The starting design is a 90-residue helical minibinder that rests its first and third helices, along with its N-terminal loop, against a lysine-rich surface of holo-[acyl-carrier-protein] synthase.

Target sequence: MAGFDGQFSVGIDIEDIGRFKKLNLKEDKVFLNKVFTKKELKYSFSKKNFGQHLAVRYVAKEAVVKALGNKKIAYNKIEIVNDKSGRPGAVIANKRFKDINIKISLSHCSDKAVAMALLI

Starting binder sequence: SKKLPISQQEFAGLVDKADKKVVKIMRKNNLLDIKIVMRIARIIVNAEVKKFAKDNPELTKAEQKEVAEDMLEFMRELFLEEKEEMEAAQ

Predicted structure:
């Protein structure tokens, strides 16, 4: 993998926000728990625009997986977090990728979310 | 039931309030036994739902119980994660 042998590795993804606007904590519990951590669900559903918050986290996880060379990682093992300054990052609860430093950039418009992930 | 009897935003808010209180107790007392944590959580969750219901009189007692059980189911994984973080910190 390019990022593991001293080269930058990058992933990018884009997703429709509308895909996430109809998700329901109770009815869609199985899907939500497979993709998101409980901390991510608690935060996202606390917002009126929860669909956008879910979408940006989903697309960020997709970007992370691509940056890792499309390695199989359960998405609920990739947590999108904010630091004290509000800057997004990713933490991977998988022993294989524990020491990877990941930088994230997120953006959205009214109907699309985009994320880029960079392994350093 | 298939749907929560309160909004998803209201549910997430109640979970956040209860979670913070339980986590504070876990950390103050180095409490790692999930069975004990869940018994404490039930008391706190029931209290939070009862407070919420005072300002939301349309919420029946059966619905209050349903909300509380859904909160406890959701929060169990939050507490397991908190336990792991506490154990790692020793």
């Amino acid at each position: 993998m390019a990022g593991f042998d001293g080269q930058f590795s990058v992933g990018i993804d884009i997703e429709d926000i509308g895909r996430f606007k109809k998700l329901n904590l109770k009815e869609d519990k199985v899907f939500l728990n497979k993709v998101f951590t409980k901390k991510e669900l608690k935060y996202s559903f606390s917002k009126k625009n929860f669909g956008q918050h879910l979408a940006v986290r989903y697309v960020a996880k997709e970007a992370v997986v691509k940056a890792l060379g499309n390695k199989k990682i359960a998405y609920n093992k990739i947590e999108i977090v904010n630091d004290k300054s509000g800057r997004p990052g990713a933490v991977i609860a998988n022993k294989r990728f524990k020491d990877i430093n990941i930088k994230i950039s997120l953006s959205h418009c009214s109907d699309k979310a985009v994320a880029m992930a960079l392994l350093i | 039931s298939k749907k929560l009897p309160i909004s998803q935003q209201e549910f997430a808010g109640l979970v956040d309030k209860a979670d913070k209180k339980v986590v504070k107790i876990m950390r103050k007392n180095n409490l790692l036994d999930i069975k004990i944590v869940m018994r404490i959580a039930r008391i706190i969750v029931n209290a939070e739902v009862k407070k919420f219901a005072k300002d939301n009189p349309e919420l029946t007692k059966a619905e209050q119980k349903e909300v509380a059980e859904d909160m406890l189911e959701f929060m169990r994984e939050l507490f397991l994660e908190e336990k792991e973080e506490m154990e790692a910190a020793q």

All structures and binding changes described here are computational predictions, not experimental observations.

At the center of the interface, the binder's Phe74 lies against target Leu25, Lys38, Leu41 and Lys42, while binder Gln8, Phe11 and Ala12 together cover target Leu25, Phe45 and Ser46. Salt bridges surround this patch. The binder pairs Asp16 and Asp19 with target Lys42, Glu66 and Asp70 with target Lys26, Glu73 with target Lys29, and Glu81 and Glu85 with target Lys39. Each step mutates the best binder so far, called the baseline, and is judged against it.

Step 1 changes glutamine 8 to valine and glutamate 81 to glutamine, and the variant comes out far behind in the prediction. It cannot be placed reliably on the target. Valine cannot make the side-chain hydrogen bond that glutamine offers the backbone of target Leu25, and Gln81 lacks the charge to pair with target Lys39. Either loss may matter.

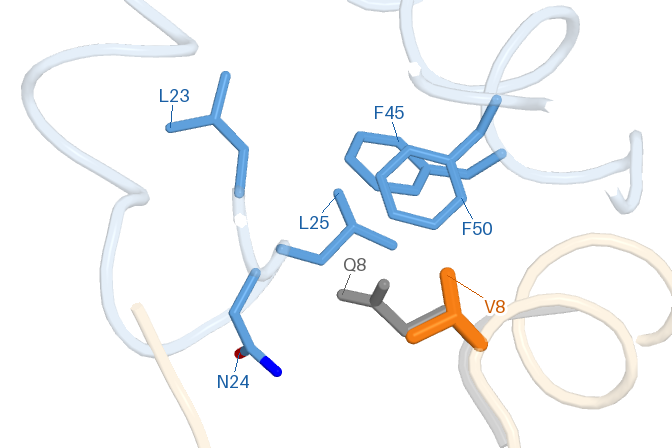
Glutamine 8 to valine, laid onto the earlier pose near target Asn24, Leu25 and Phe45, with the old side chain gray, the new one orange and target residues blue. Throughout, dashed lines are the polar contacts of just the one model drawn; the discussion ignores those that don't recur across predictions.

Step 2 combines leucine 4 to methionine, valine 15 to isoleucine and glutamate 66 to aspartate. The modelled interface deteriorates. Met4 and Ile15 preserve the contacts with target Lys26 and Lys42, respectively, but Asp66, one methylene shorter than glutamate, loses the salt bridge to target Lys26. The binder's Ser1 and Lys3 also let go of target Lys26 and Glu27, suggesting a looser hold on that loop.

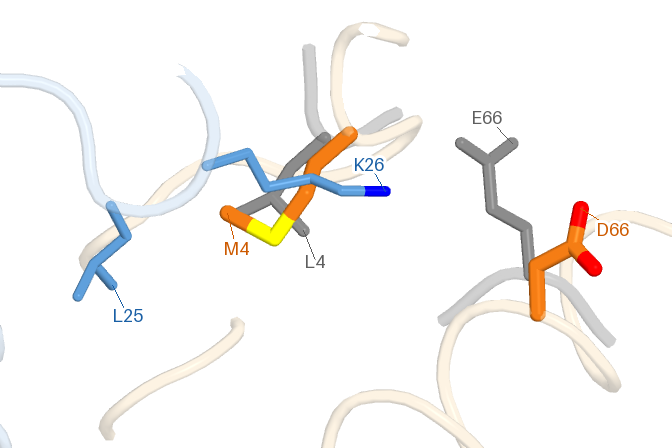
Leucine 4 to methionine and glutamate 66 to aspartate, beside target Leu25 and Lys26.

In step 3, alanine 12 to glycine, leucine 78 to phenylalanine and glutamate 85 to phenylalanine are together predicted to be strongly deleterious. No dependable binding geometry emerges. Glycine may destabilize the first helix where it meets target Phe45 and Ser46, a ring at position 78 may crowd target Lys38 and Lys39, and Phe85 cannot form a salt bridge with the latter.

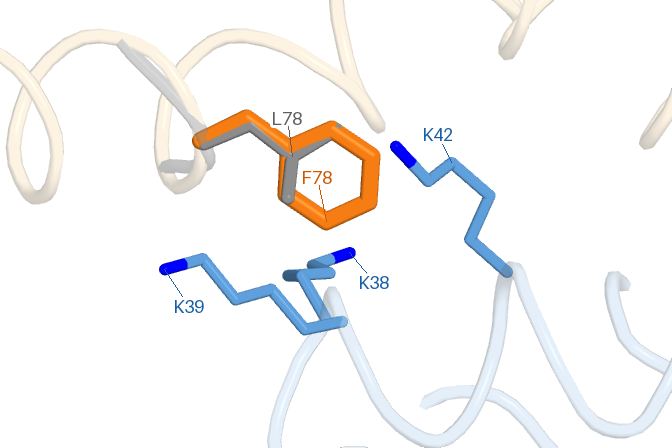
Leucine 78 to phenylalanine, laid onto the earlier pose beside target Lys38, Lys39 and Lys42.

Step 4 changes lysine 3 to arginine and glutamate 81 to glutamine, and the modelled interaction gets weaker. Arg3 leaves target Glu27 and only grazes target Lys26. Gln81 exchanges the salt bridge with target Lys39 for a hydrogen bond to the backbone of target Asn33. The binder seems to shift: its Asp19 gains a bridge to target Lys38, but its Gln8 and Ala12 lose packing against the central patch.

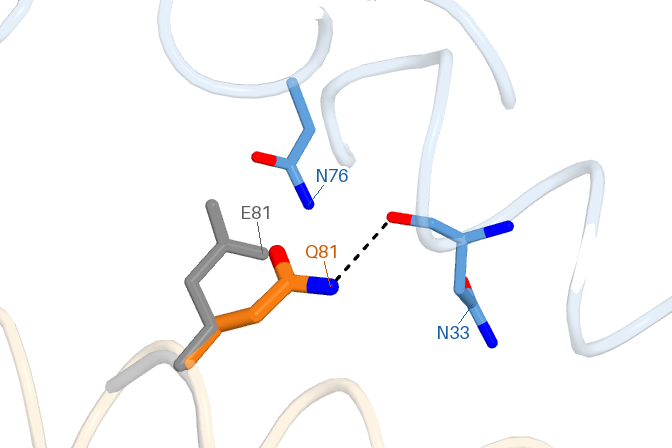
Glutamate 81 to glutamine near target Asn33 and Asn76, with the old binder laid onto the new pose.

Step 5, glutamine 9 to leucine with phenylalanine 74 to glutamine, is far inferior by the score. The model finds no convincing placement. Gln9 hydrogen-bonds to the backbone of target Ser46, which a leucine side chain cannot do. A polar amide is also probably a poor substitute for the Phe74 ring, which sits among target leucines and the hydrocarbon stems of lysines.

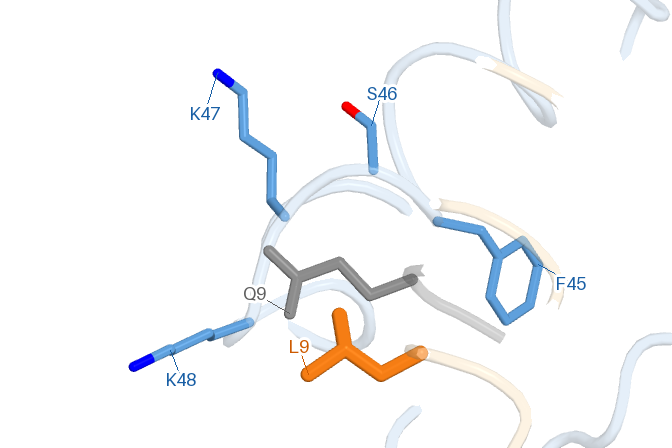
Glutamine 9 to leucine, beside target Phe45, Ser46, Lys47 and Lys48.

Step 6 changes alanine 12 to methionine and glutamate 81 to aspartate. The modelled interface improves, and both mutations enter the baseline. Where alanine reaches only target Phe45 and Ser46, the long, flexible methionine also reaches target Leu25 and Lys42. Binder Leu4 gains contact with target Leu25 as well. Asp81 gives up the salt bridge to target Lys39 and merely brushes it, so fuller nonpolar packing is the likelier explanation, although the mutations are not tested separately.

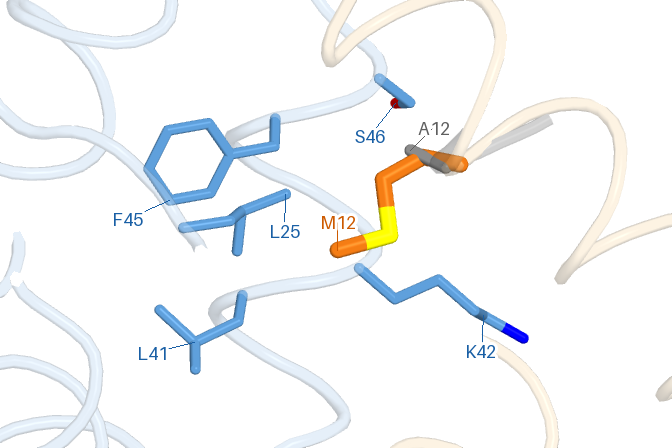
Alanine 12 to methionine, among target Leu25, Leu41, Lys42, Phe45 and Ser46.

Step 7 introduces leucine 4 to histidine, phenylalanine 11 to tryptophan and aspartate 19 to glutamate, and comes out far behind in the prediction. His4 keeps target Lys26 but loses target Leu25, Trp11 still lies against that leucine, and Glu19 still pairs with target Lys42. Added polarity and bulk around the leucine may be unwelcome, but these modest contact changes do not explain so large a decline.

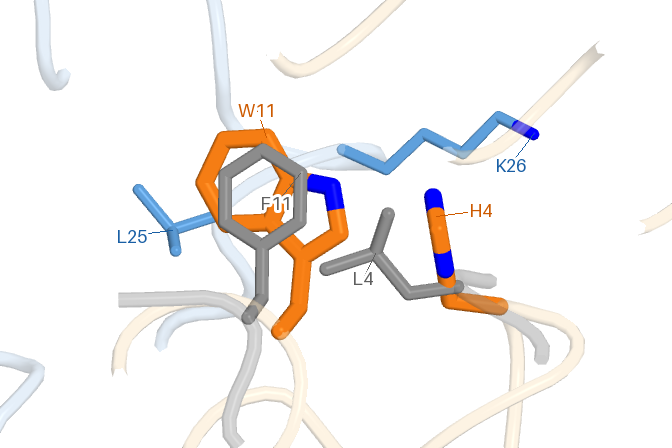
Leucine 4 to histidine and phenylalanine 11 to tryptophan, beside target Leu25 and Lys26.

With aspartate 16 to glutamate and aspartate 81 to tyrosine in step 8, the modelled interaction gets weaker. Tyr81 rests against target Lys39, but Glu16 loses the salt bridge to target Lys42, and binder Gln9 loses its hydrogen bond to target Ser46. Conserving a charge does not necessarily conserve its interaction, because the carboxylate must also arrive in a suitable place.

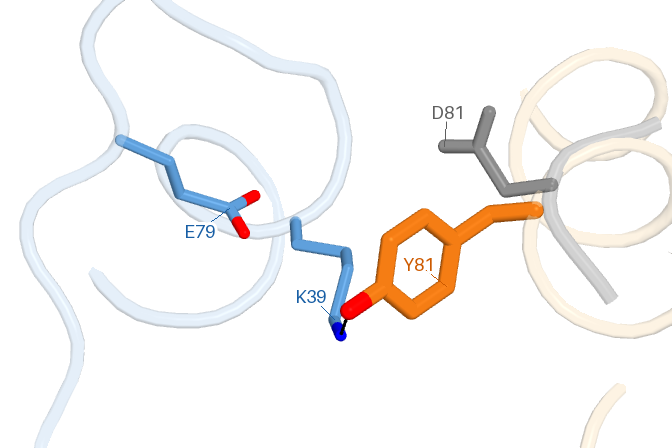
Aspartate 81 to tyrosine, near target Lys39 and Glu79.

Step 9 changes leucine 4 to tryptophan and glutamate 66 to alanine, a pair predicted to be deleterious. Tryptophan touches the same target residues as leucine, Leu25 and Lys26, so its size brings no new partner. Alanine removes the salt bridge to target Lys26, plausibly a cost that the ring does not repay.

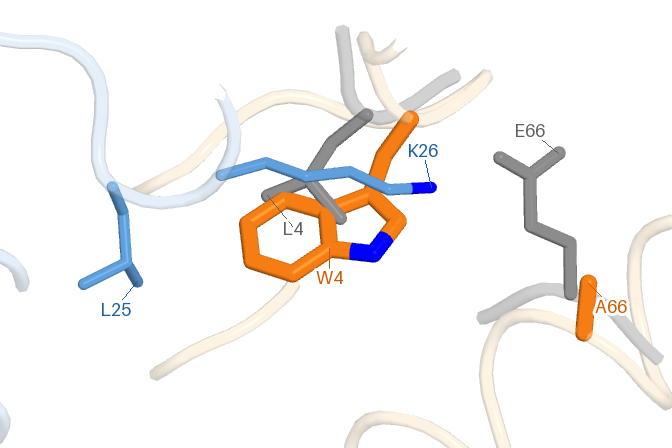
Leucine 4 to tryptophan and glutamate 66 to alanine, beside target Leu25 and Lys26.

Step 10 pairs phenylalanine 11 to asparagine with glutamate 66 to aspartate, and the modelled interface deteriorates sharply. The binder's position becomes uncertain. Since Asp66 also appears in the milder setback of step 2, suspicion falls on Asn11, which replaces an aromatic cover for target Leu25 with a small polar group. The backgrounds differ, so this remains an inference.

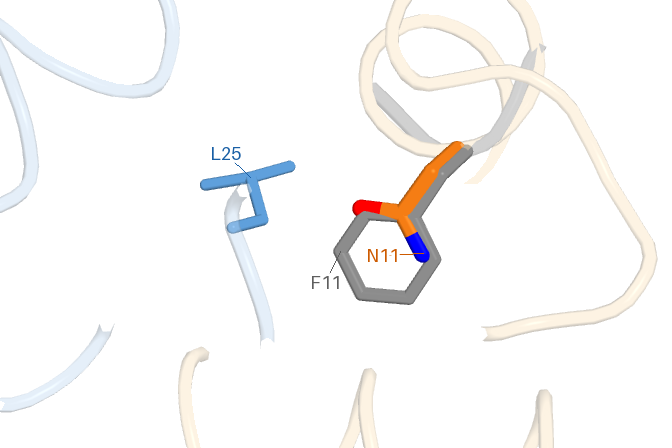
Phenylalanine 11 to asparagine, laid onto the earlier pose beside target Leu25.

Step 11, glutamate 66 to aspartate with glutamate 77 to leucine, is inferior by the score. Leu77 lies along target Lys38 as the glutamate does, but offers no complementary charge. Asp66 again makes no lasting contact, which suggests that reaching target Lys26 from here takes the longer acid.

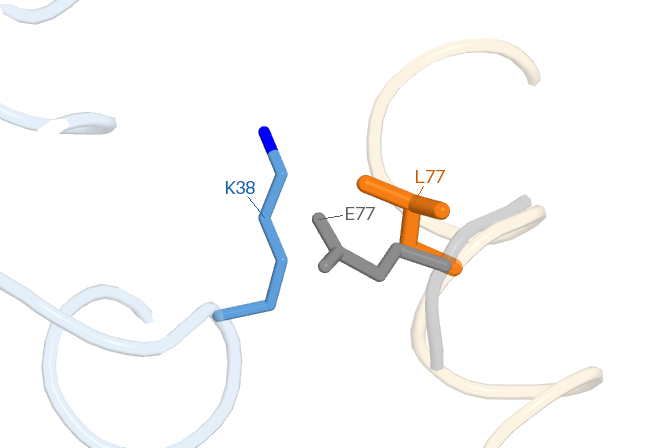
Glutamate 77 to leucine, beside target Lys38.

Step 12 changes aspartate 16 to glycine and glutamate 66 to histidine. The variant comes out behind in the prediction. Gly16 has nothing to offer target Lys42, His66 only skims target Lys26, and binder Lys3 slips off target Glu27. Losing salt bridges on both helices is a reasonable explanation.

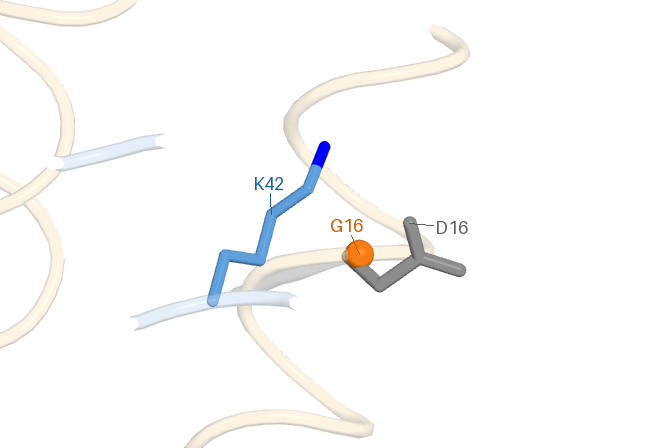
Aspartate 16 to glycine, near target Lys42.

In step 13 the mutations are lysine 3 to aspartate, leucine 4 to glutamine and glutamate 66 to glycine, and the modelled interaction gets much weaker. All three positions face the same target loop. Asp3 loses contact with target Glu27, whose charge it now shares, Gln4 retains target Lys26 but not Leu25, and Gly66 cannot bridge to that lysine. The losses probably compound one another.

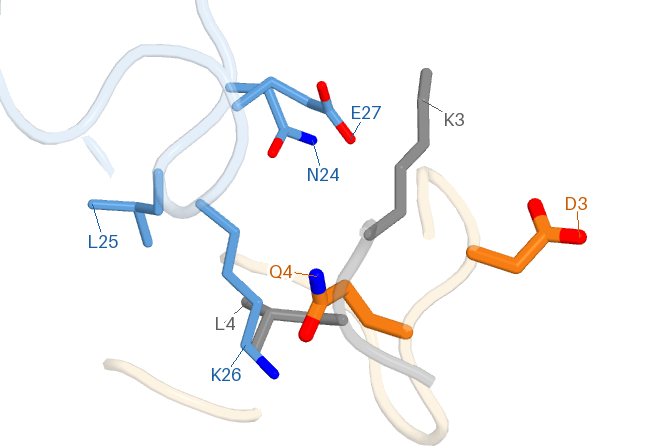
Leucine 4 to glutamine and lysine 3 to aspartate, beside target Asn24, Leu25, Lys26 and Glu27.

Step 14 combines lysine 3 to arginine, aspartate 19 to glutamate and lysine 50 to alanine. The set is predicted to be beneficial and joins the baseline. Arg3 adds a contact with target Asn24 and a salt bridge to target Glu27, a pairing well suited to its broad guanidinium group. Glu19 maintains the bridge to target Lys42, and position 50 has no stable target partner before or after. The gain comes despite binder Leu4 losing target Leu25 and binder Gln9 losing its hydrogen bond to target Ser46. The new bridge is an attractive explanation, but Arg3 does not form it in step 4, so its value seems to depend on context.

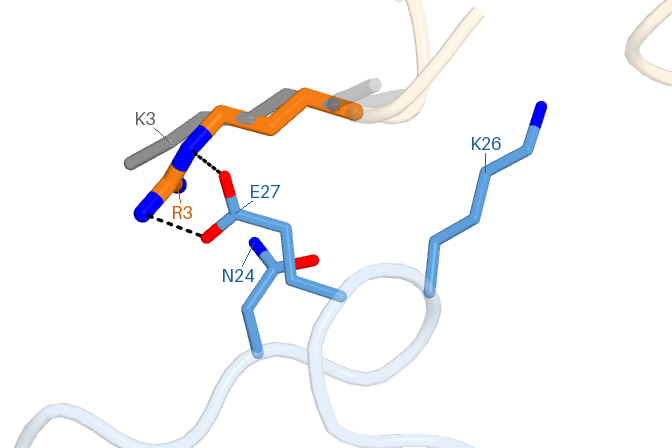
Lysine 3 to arginine, beside target Asn24, Lys26 and Glu27.

Step 15 changes glutamate 58 to aspartate and lysine 61 to glutamate. The pair is predicted to be about neutral and is not kept. Neither the loop position 58 nor position 61 in the third helix engages the target, and a new contact between binder Gln9 and target Lys48 brings no evident advantage.

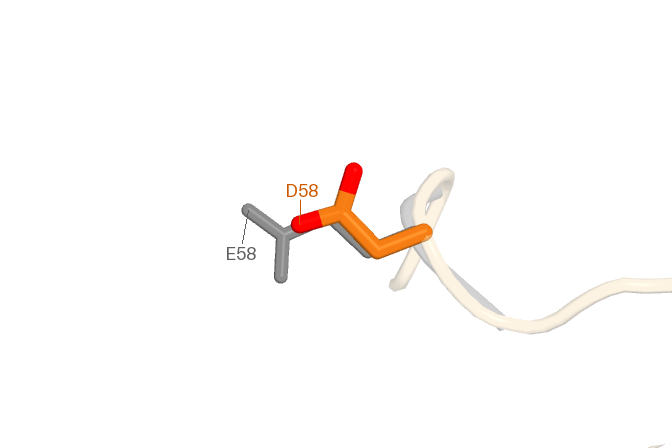
Glutamate 58 to aspartate, with no target residue close enough to be drawn.

Step 16, isoleucine 43 to lysine with phenylalanine 79 to leucine, comes out ahead in the prediction, and both mutations are carried forward. These positions, in the binder's second and third helices, make no persistent contact with the target in either form. The contacts therefore do not explain the gain, though an effect on how the binder's own helices pack is possible.

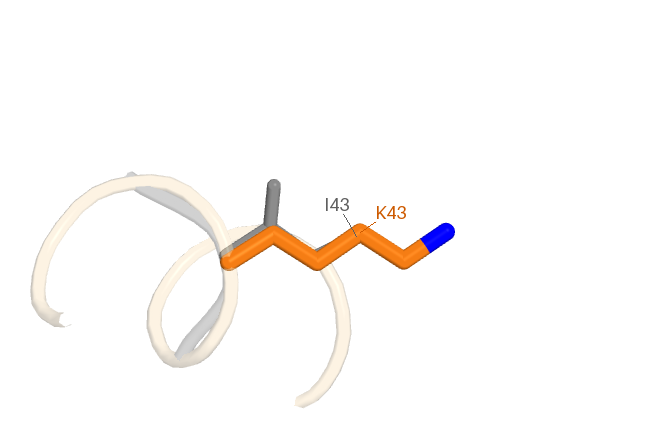
Isoleucine 43 to lysine, with no target residue near enough to appear.

Step 17 changes methionine 12 to glutamine and phenylalanine 74 to glutamine, and the variant is far inferior by the score. No trustworthy arrangement of the complex remains. In the baseline, Met12 covers target Leu25, Lys42, Phe45 and Ser46, while Phe74 covers target Lys38, Leu41 and Lys42. Making both polar probably undoes the hydrophobic center, consistent with the other Gln74 variant in step 5.

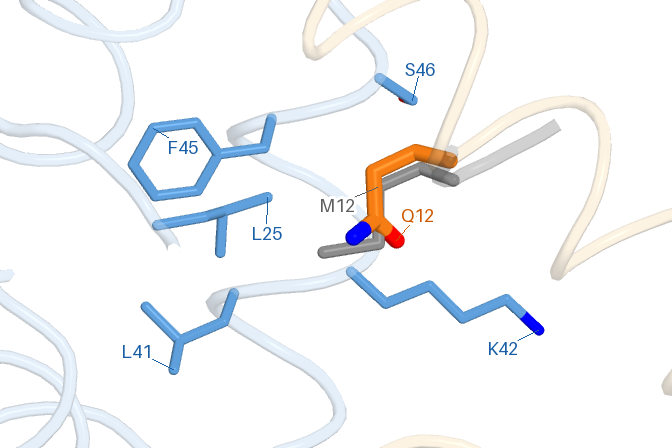
Methionine 12 to glutamine, among target Leu25, Leu41, Lys42, Phe45 and Ser46.

The best design is the baseline from step 16, which comes out far ahead of the start in the prediction and has a confidently modelled interface. It carries Arg3, Met12, Glu19, Lys43, Ala50, Leu79 and Asp81.

Final binder sequence: SKRLPISQQEFMGLVDKAEKKVVKIMRKNNLLDIKIVMRIARKIVNAEVAKFAKDNPELTKAEQKEVAEDMLEFMRELLLDEKEEMEAAQ

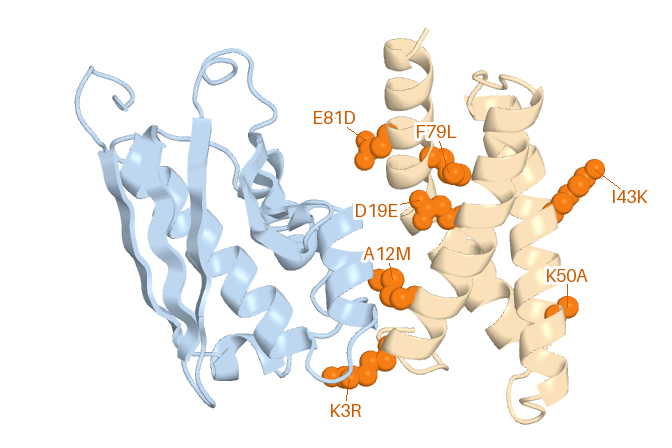
The final complex, with the target pale blue, the binder pale orange and side chains that differ from the start as orange spheres.

Against this target, the predictions favor a nonpolar center bordered by acids, with the caution that no mutation is tested alone. The center calls for substantial hydrophobic side chains, here binder Phe11, Met12 and Phe74, over target Leu25, Leu41, Lys42 and Phe45. Binder Leu4 and Leu78 pack against neighboring lysines, Gln8 and Gln9 supply hydrogen bonds to the target backbone, and Arg3 can pair with target Glu27.

Around the border, the favored binder presents Asp16 and Glu19 to target Lys42, Glu66 and Asp70 to target Lys26, Glu73 to target Lys29, Glu77 to target Lys38 and Glu85 to target Lys39. Length matters along with charge: of the residues tried, only aspartate holds the modelled bridge at position 16 and only glutamate at 66, whereas either serves at 19, and the bridge at 81 appears dispensable. The predictions argue against polar or very small residues in the hydrophobic center, against stripping away the well-placed acids, and against setting a negative charge opposite target Glu27.